The surface this binder covers is mostly one face of a β-sheet, with a few loop residues at its edge. Greasy side chains fill much of it, and acidic and basic ones sit among them, so a binder has to cover oily ground and match charges at the same time. The target is a DUF6916 domain-containing protein from Paenibacillus. The binder is a nanobody, which reaches the target with three loops, CDR1, CDR2 and CDR3. Each chain is numbered straight through from its first residue, not by an antibody scheme.

Target sequence: MRADSFSSFHGALHTGFKVLLEESEAELILIEAKDTGTSPDYEQFSLLFAGPPEPFFPQQIYLFQHPQLGELHLFTVPVGKNPEGFLYEVIFSRPLAAQ

Starting nanobody: EVQLVESGGGLVQAGGSLRLSCAASGRTESIYEMGWFRQAPGKERTFVARIIVAFGSTYYADSVKGRFTISRDNAKNTVYLQMNSLKPEDTAIYYCAARVLESPSSPAEYWGQGTQVTVSS

The two are predicted to dock like this:
Amino acid sequence: MRADSFSSFHGALHTGFKVLLEESEAELILIEAKDTGTSPDYEQFSLLFAGPPEPFFPQQIYLFQHPQLGELHLFTVPVGKNPEGFLYEVIFSRPLAAQ
Amino acid sequence: EVQLVESGGGLVQAGGSLRLSCAASGRTESIYEMGWFRQAPGKERTFVARIIVAFGSTYYADSVKGRFTISRDNAKNTVYLQMNSLKPEDTAIYYCAARVLESPSSPAEYWGQGTQVTVSS
């Protein structure tokens, strides 16, 4: 089962994802799922997560946990900072099964 | 609201250079990303380069990597695209774009009017 599809994430908009660090964890809220280049044979989309002022997640792969989507390993890139915390982007770019 | 104004386009010979500018005005404090896109005649708009405001990280399309450099003057809310080693294939209208967070969960995009770059062989 593919839990990391665009439709799965779109259905999880405005919900919390638990993201694990070595000694702590944080909740990131999915605030945007954007189709950035889908064709019959290719899927490209981006996700934007809002996180707290602490902890900060440097660019790397993290384990995300979600009640409906399960566990996901997502390459996460910080892309914003505001008074309420940080913004993070995850980009998916892959051929679909029919390639 | 954010307004974006591009400048610096023109006609240049292959192998030459141009520097594009994009000045942002309005509620610029909420901008978290700025970038450049281009649209060649008869083609769809495609990504060229972007810069992340808070971290200074830059990203480029493969077709321009090593030839184009995006940079930002934080004090002036202006981004630049230095285009070197220009090729006829770089001929396009170049658009500046900004991504803003209008509220904690309300991202938005703003676009400039575009500036024409024509590279002659």
């Amino acid at each position: 089962m593919r839990a990391d599809s665009f439709s799965s994430f779109h259905g999880a908009l405005h919900t919390g994802f638990k993201v694990l660090l070595e000694e702590s964890e944080a909740e990131l809220i999915l605030i945007e799922a954007k189709d950035t280049g889908t064709s019959p044979d290719y899927e490209q989309f981006s996700l934007l997560f809002a996180g707290p002022p602490e902890p900060f997640f440097p660019q790397q792969i993290y384990l995300f946990q979600h009640p409906q989507l399960g566990e996901l390993h997502l390459f996460t890139v910080p892309v914003g900072k505001n008074p309420e915390g940080f913004l993070y982007e995850v980009i998916f770019s892959r051929p679909l099964a029919a390639q | 609201e954010v307004q974006l104004v591009e400048s610096g386009g023109g006609l240049v010979q292959a192998g030459g250079s141009l520097r594009l500018s994009c000045a942002a005005s309005g509620r610029t404090e909420s901008i978290y990303e700025m970038g450049w896109f281009r649209q060649a005649p008869g083609k769809e708009r495609t990504f060229v380069a972007r810069i992340i405001v808070a971290f200074g990280s830059t990203y480029y399309a493969d077709s321009v990597k090593g030839r184009f450099t995006i940079s930002r003057d934080n004090a002036k809310n202006t981004v630049y695209l230095q285009m070197n080693s220009l090729k006829p294939e770089d001929t396009a209208i170049y658009y500046c774009a900004a991504r803003v967070l209008e509220s904690p969960s309300s991202p938005a995009e703003y676009w400039g009017q575009g500036t024409q770059v024509t590279v002659s062989s």

The structures here are computer models, and the binding outcomes are estimates from predicted interface scores; nothing has been measured.

In the starting model, F55 in the binder's CDR2 covered a patch made of the target's F56, P78, V79, G80 and F86. Binder R50 formed a salt bridge with target E89, R99 did the same with target E32, and E109 with target K34. Binder Y32 and L101 both lay against target L87. One feature looked awkward: binder E33 sat close to target E89, and both are negative.

Each mutant below is compared with the reference, meaning the best design up to that point.

## Y32I, I52A, L101Y

These substitutions touched all three loops. In the reference, Y32 (CDR1) and L101 (CDR3) rested against target L87, while I52 (CDR2) covered target V79. The mutant is predicted to bind far worse, and the reference stayed as it was. The model gave no reliable placement for the new side chains, so their contacts can't be read. One plausible factor is that alanine at 52 is too small to cover V79 as isoleucine did.

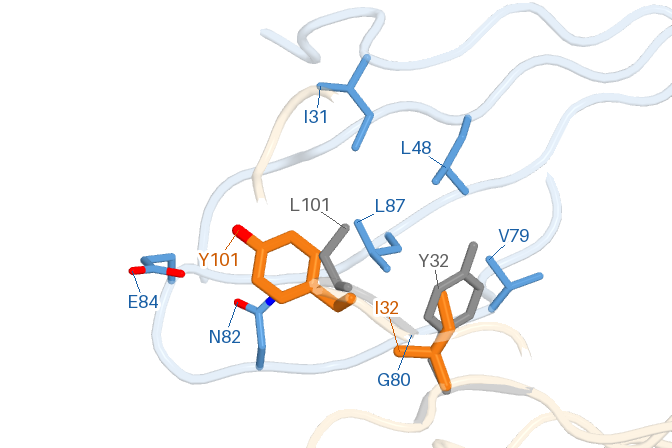
Y32I and L101Y laid onto the reference's pose, near target residues V79, N82 and L87; old side chains are gray, new ones orange and target residues blue. Dashes in these pictures mark polar contacts in a single prediction; some don't hold up in repeat predictions, and the text doesn't count them.

## I52W, P104M, S105Y

Here I52 again started on target V79. In CDR3, P104 lay against target E84 and S105 against target I31. The mutant scores far below the reference, which was kept. Again the model was too unsure of the complex to show what the new residues touched. Tryptophan and tyrosine are much bulkier than the isoleucine and serine they replaced, so crowding is a reasonable guess.

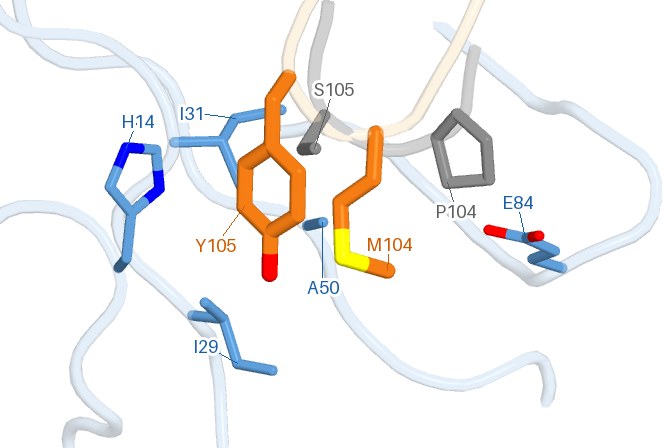
P104M and S105Y near target residues I29, I31, A50 and E84.

## I52L, S105T

The same two positions changed again, this time by small steps: I52 on target V79, and S105 on target I31. This mutant is predicted to bind better than the reference, so L52 and T105 were carried forward. Both new residues kept the old contacts, L52 with V79 and T105 with I31. The contact list alone doesn't explain the gain, though threonine's extra methyl group may give I31 a little more to rest on.

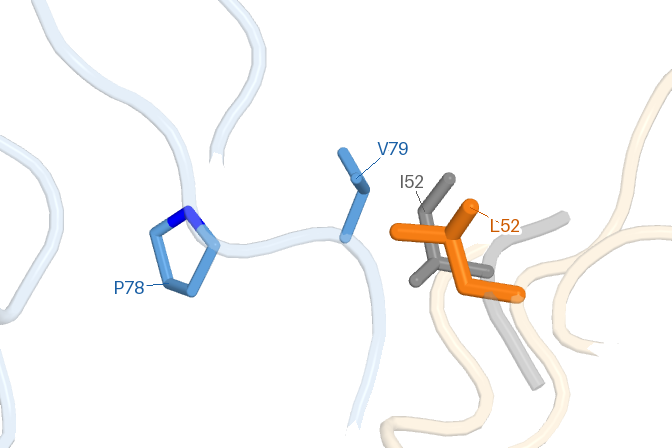
I52L near target residues P78 and V79.

## L52G, P107V

L52 now covered target V79, and P107 in CDR3 touched target I31, E32 and L48. Swapping both is predicted to destabilize the complex severely, and the reference was retained. No dependable pose came out, so the new contacts are unknown. Glycine has no side chain to set against V79, which probably hurt, but the pair was tested together and valine's share can't be told apart.

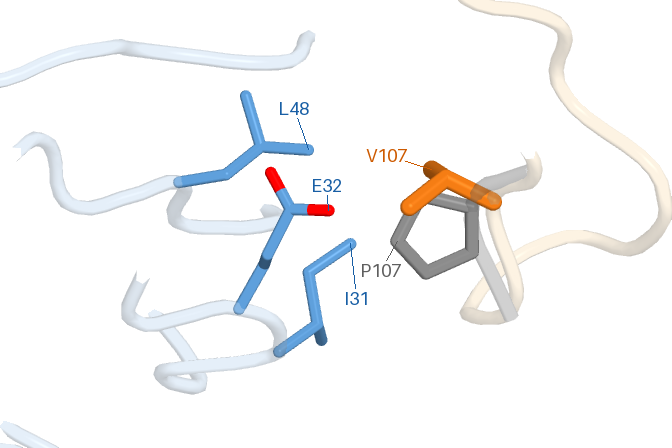
P107V near target residues I31, E32 and L48.

## L101R, P104Y

Both substitutions fell in CDR3, where L101 met target L87 and P104 met target E84. The mutant scores far below the reference, so neither was kept. The model could not place the altered loop with any certainty. The old contacts don't show why the pair did so badly, and neither change was tried alone.

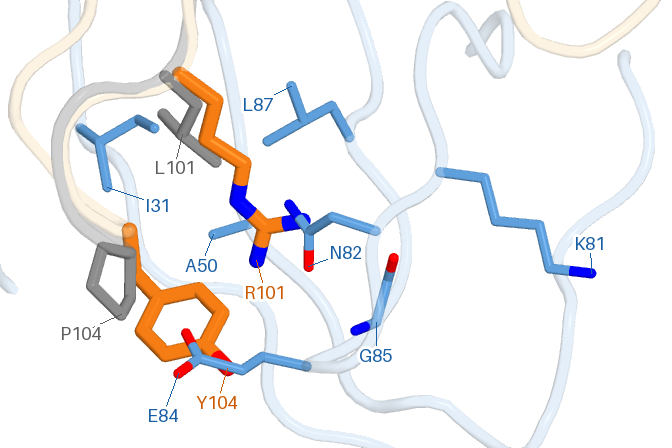
L101R and P104Y laid onto the reference's pose, near target residues A50, N82, E84 and L87.

## S57G, L101R, P104Y

This mutant repeated the previous pair and added S57G in CDR2, at a position with no lasting contact to the target. L101 and P104 began on target L87 and E84 as before. It too is predicted to bind far worse, leaving the reference unchanged. The predicted complex was once more too uncertain to read. All that can be said is that adding glycine at 57 did not rescue the combination.

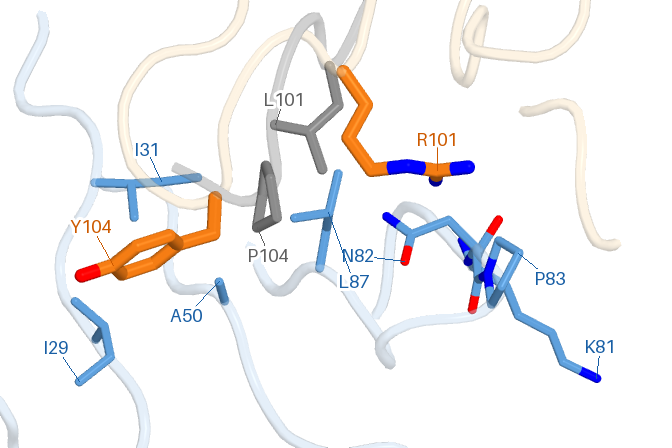
P104Y and L101R laid onto the reference's pose, near target residues A50, K81, N82 and L87.

## F55L, L101N

F55 was the broadest contact in CDR2, covering target F56, P78, V79, G80 and F86. L101 still lay against target L87. With both replaced, the mutant is predicted to bind far worse, and the reference held. No trustworthy contacts were modelled for L55 or N101. Leucine is greasy but smaller than phenylalanine and lacks its aromatic ring, so it may have covered that patch less well.

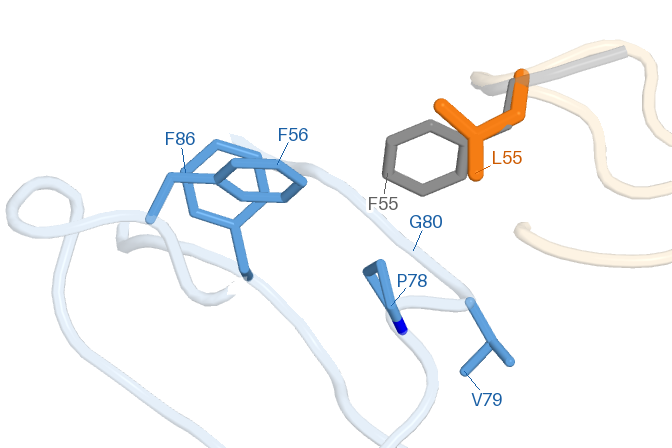
F55L laid onto the reference's pose, near target residues F56, P78, V79, G80 and F86.

## L52W, F55R, R99I

Two of these residues, L52 on target V79 and F55 on its five-residue patch, made greasy contacts. The third, R99, formed a salt bridge with target E32, although it also sat near the like-charged target K34. The triple mutant scores far below the reference, which remained in place. Where the new side chains would sit could not be modelled reliably. A charged arginine is a poor match for the oily patch under F55, a likely part of the problem.

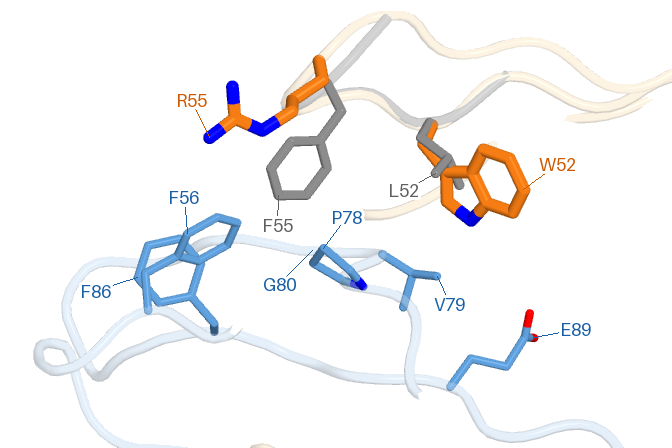
F55R and L52W laid onto the reference's pose, near target residues F56, P78, V79, F86 and E89.

## A54D, L101R, P107V

A54 in CDR2 only grazed target K81. L101 lay on target L87, and P107 touched target I31, E32 and L48. This mutant is predicted to bind far better, and D54, R101 and V107 all entered the reference.

D54 rested against target G80 and K81, and its side chain hydrogen-bonded to the backbone of K81. R101 kept L87 and added target N82, including a hydrogen bond. V107 held on to E32 and L48 but not I31, and T105 also lost its contact with I31. An acidic residue beside a lysine is a sensible charge match, though the gain belongs to the trio. L101R had been part of two poor combinations, so its value seems to depend on its neighbors.

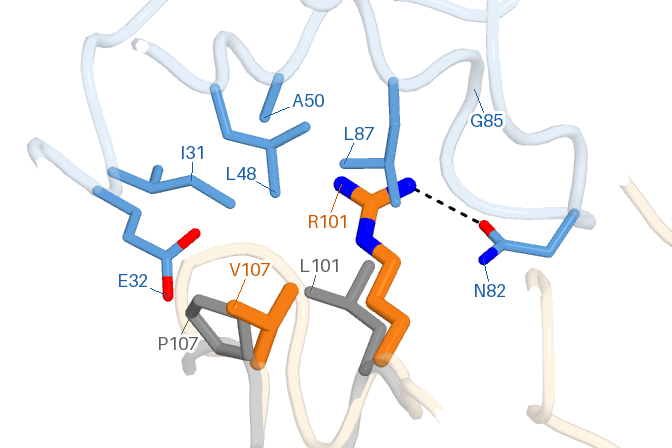
L101R and P107V near target residues E32, L48, N82 and L87.

## Y32T, R50Y, F55Y

By now Y32 touched target V79 as well as L87. R50 held its salt bridge with target E89, and F55 covered its usual patch. Changing all three is predicted to destabilize the complex badly, so the reference stood. The model offered no firm view of the replacements. Tyrosine at 50 carries no positive charge to pair with E89, which is the simplest likely cause, although the other two changes could have contributed.

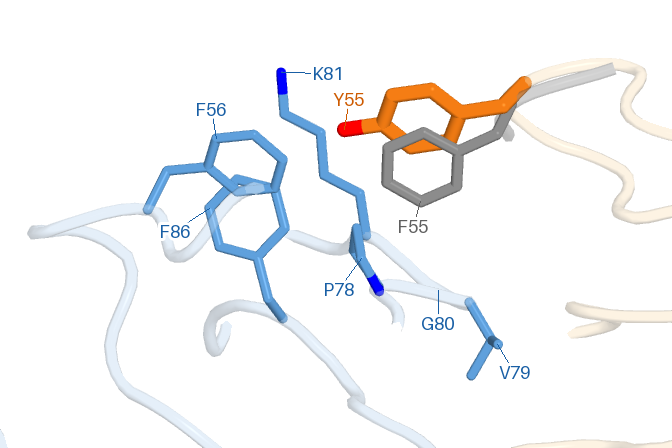
F55Y laid onto the reference's pose, near target residues F56, P78, V79, G80, K81 and F86.

## F55W, R99K, S106W

F55 lay on its patch, R99 paired with target E32, and S106 in CDR3 lightly brushed target I31. The mutant scores below the reference, a plain loss but not a collapse, and nothing was adopted. W55 kept the whole patch and added target K81. K99, however, lost the salt bridge with E32 and only skimmed target E89, while W106 found no stable contact. The missing charge pair at E32 is the likeliest reason.

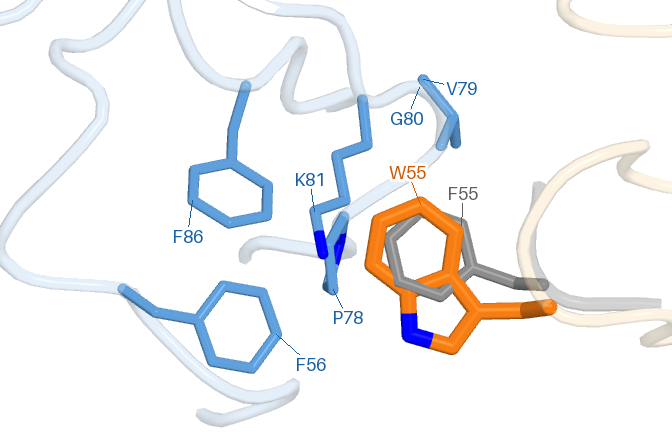
F55W near target residues F56, P78, V79, G80, K81 and F86.

## M34V, S106E

M34 in CDR1 had no stable contact with the target, and S106 only brushed I31. The mutant is predicted to bind about as well as the reference, which was left alone. Neither V34 nor E106 settled against the target, though the neighboring T105 regained its contact with target I31. Positions that hardly meet the target would be expected to matter little here.

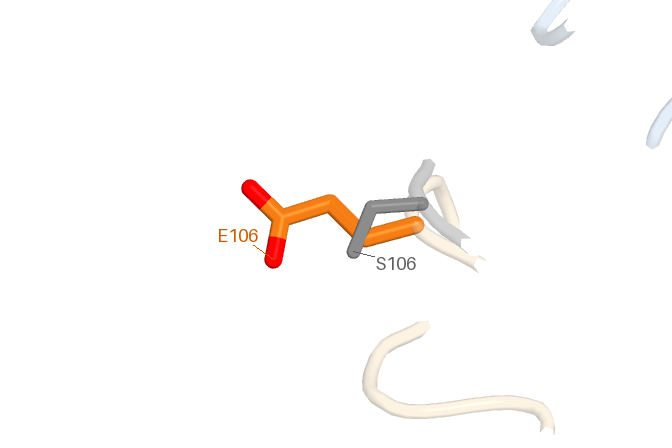
S106E, with no target residue close enough to be drawn.

## Y32E, D54T, Y59S

Y32 lay on target V79 and L87. D54 rested on target G80 and K81 and hydrogen-bonded to the K81 backbone, and Y59 in CDR2 just reached target V77. The mutant is predicted to bind far worse, so all three original residues stayed. The computed pose was too doubtful to yield new contacts. Glutamate at 32 would set a negative charge against two greasy residues, a probable penalty, but the three effects can't be separated.

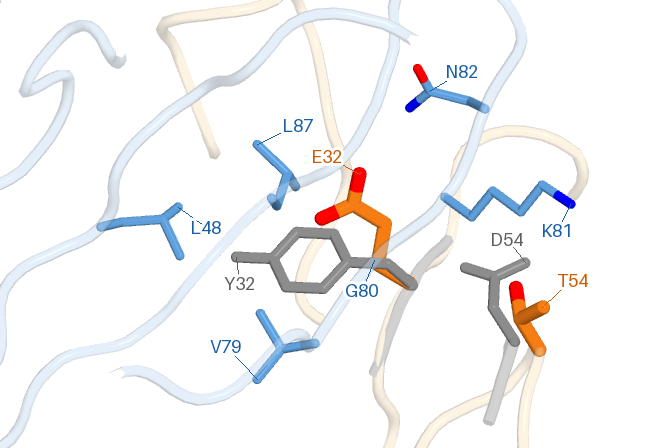
Y32E and D54T laid onto the reference's pose, near target residues V79, G80, K81 and L87.

## G56D, S57G, P104Y

G56 and S57 had no lasting contact with the target, while P104 touched E84. This mutant is predicted to bind better than the reference, and D56, G57 and Y104 were carried forward.

Y104 reached target A50, G51, P52 and E84, and its side chain hydrogen-bonded to the backbone of G51. F55 added target K81, and T105 now met target I29 and I31. In exchange, R101 lost its hydrogen bond to N82 and V107 lost E32. D56 and G57 still touched nothing steadily. Tyrosine's larger aromatic side chain probably covers more than proline could. P104Y had failed twice beside R101, but those designs lacked D54 and V107.

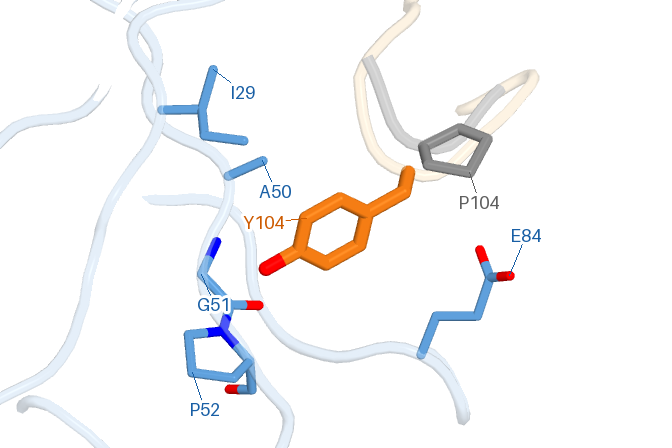
P104Y near target residues I29, A50, G51, P52 and E84.

## R101L, Y104P, T105S

These substitutions restored the starting residues at three CDR3 positions. R101 lay on target L87, Y104 on A50, G51, P52 and E84, and T105 on I29 and I31. The mutant scores far below the reference, which was kept. L101 still met L87, but P104 retained only E84, and S105 merely skimmed target H14 and I31. The smaller proline gave up most of tyrosine's contacts, a likely source of the loss.

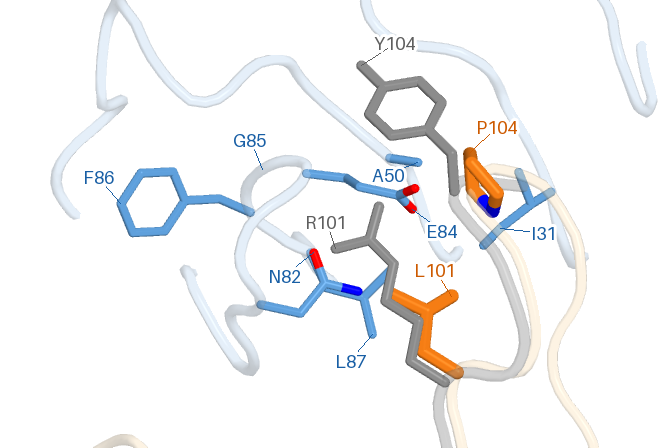
Y104P and R101L near target residues A50, N82, E84 and L87.

## V100A, R101L, T105S

Y104 stayed this time, and V100, which had no stable contact, changed instead. R101 and T105 started on target L87 and on I29 and I31. The mutant is predicted to bind worse, though not drastically so, and the reference was unchanged.

L101 shifted to target N82, and S105 only grazed I31. Y32 gained target G80, while D54 lost G80 and F55 lost K81. Y104 swapped its side-chain hydrogen bond to G51 for one from its own backbone to target E84. Serine, lacking threonine's methyl group, may simply have covered less of the greasy I29 and I31.

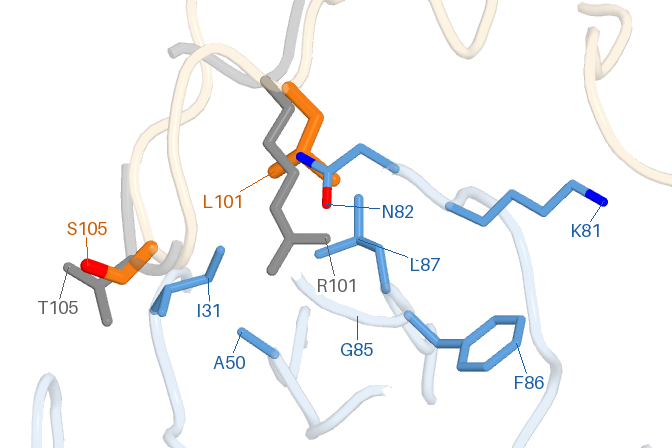
R101L and T105S near target residues I31, N82 and L87.

## F55Y, R99Y, Y104Q

F55 covered target F56, P78, V79, G80, K81 and F86. R99 paired with target E32, and Y104 held its cluster around G51. Replacing all three is predicted to destabilize the complex strongly, so none was taken up. No new contact could be assigned with confidence. Tyrosine at 99 cannot supply the positive charge that faced E32, which probably contributed.

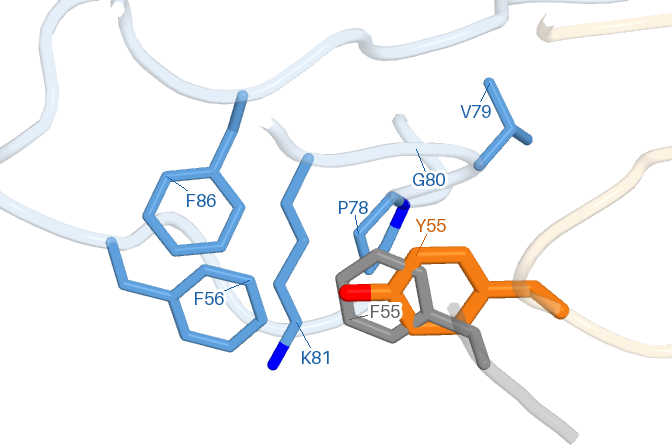
F55Y near target residues F56, P78, V79, G80, K81 and F86.

## Y32R, R50I

Y32 lay on target V79 and L87, and R50 formed its salt bridge with target E89. The double mutant scores far below the reference, which therefore stood. The model again left the new contacts unresolved. Isoleucine at 50 cannot pair with E89, a likely weakness, though arginine at 32 may have added to it.

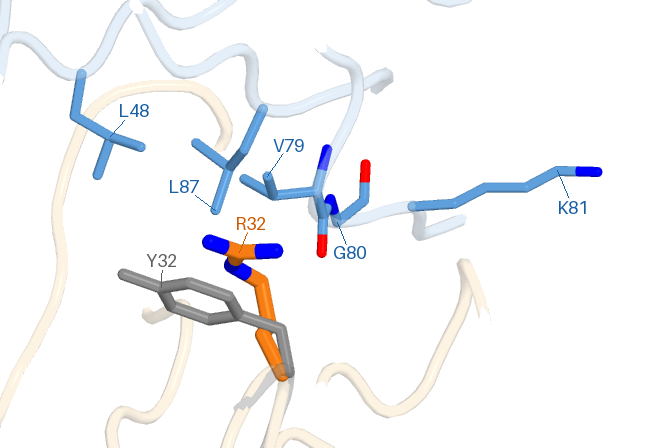
Y32R laid onto the reference's pose, near target residues V79, G80, K81 and L87.

## The final design

The best design overall is the mutant that brought in G56D, S57G and P104Y. Relative to the start it also carries I52L, A54D, L101R, S105T and P107V. It is predicted to bind far better than the starting nanobody, with a confidently modelled interface.

Final nanobody: EVQLVESGGGLVQAGGSLRLSCAASGRTESIYEMGWFRQAPGKERTFVARILVDFDGTYYADSVKGRFTISRDNAKNTVYLQMNSLKPEDTAIYYCAARVRESYTSVAEYWGQGTQVTVSS

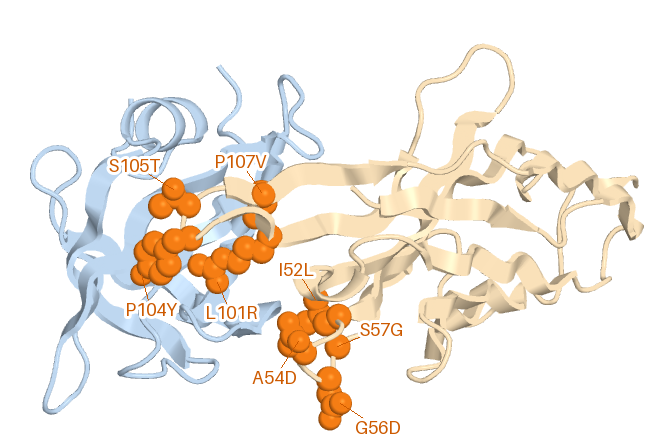
The whole final complex, with the target in pale blue, the binder in pale orange and the side chains that differ from the start as orange spheres.

## What this target wants from a binder

The predictions favor a large aromatic at 55 to cover the target's F56, P78, V79, G80 and F86. Phenylalanine was never bettered: leucine, arginine and tyrosine all appeared in far weaker mutants, and tryptophan in a milder loss. Tyrosine is favored at 32, over target V79 and L87; isoleucine, threonine, glutamate and arginine all came with large losses.

They also favor arginine at 50 and 99, facing target E89 and E32. Every mutant that replaced either one scored lower, even when lysine kept the charge at 99. Other changes were always present, so these are strong hints, not proof.

At 52, a mid-sized greasy residue suits target V79. Leucine is favored, while alanine, glycine and tryptophan appeared only in poor combinations. Aspartate at 54 looks well matched to the K81 region, and threonine at 105 to I29 and I31.

Tyrosine at 104 is favored for its reach around G51, but it and arginine at 101 also appeared together in failed designs, so both seem to need the right surroundings. Valine at 107 is acceptable in the best design, without clear credit of its own.

What the predictions advise against is removing the arginine charges, putting charge on the greasy patches, or forcing bulk in at 52. Positions 34 and 106 tolerated modest changes. E33, still near the like-charged E89, was never varied, so its effect remains an open question.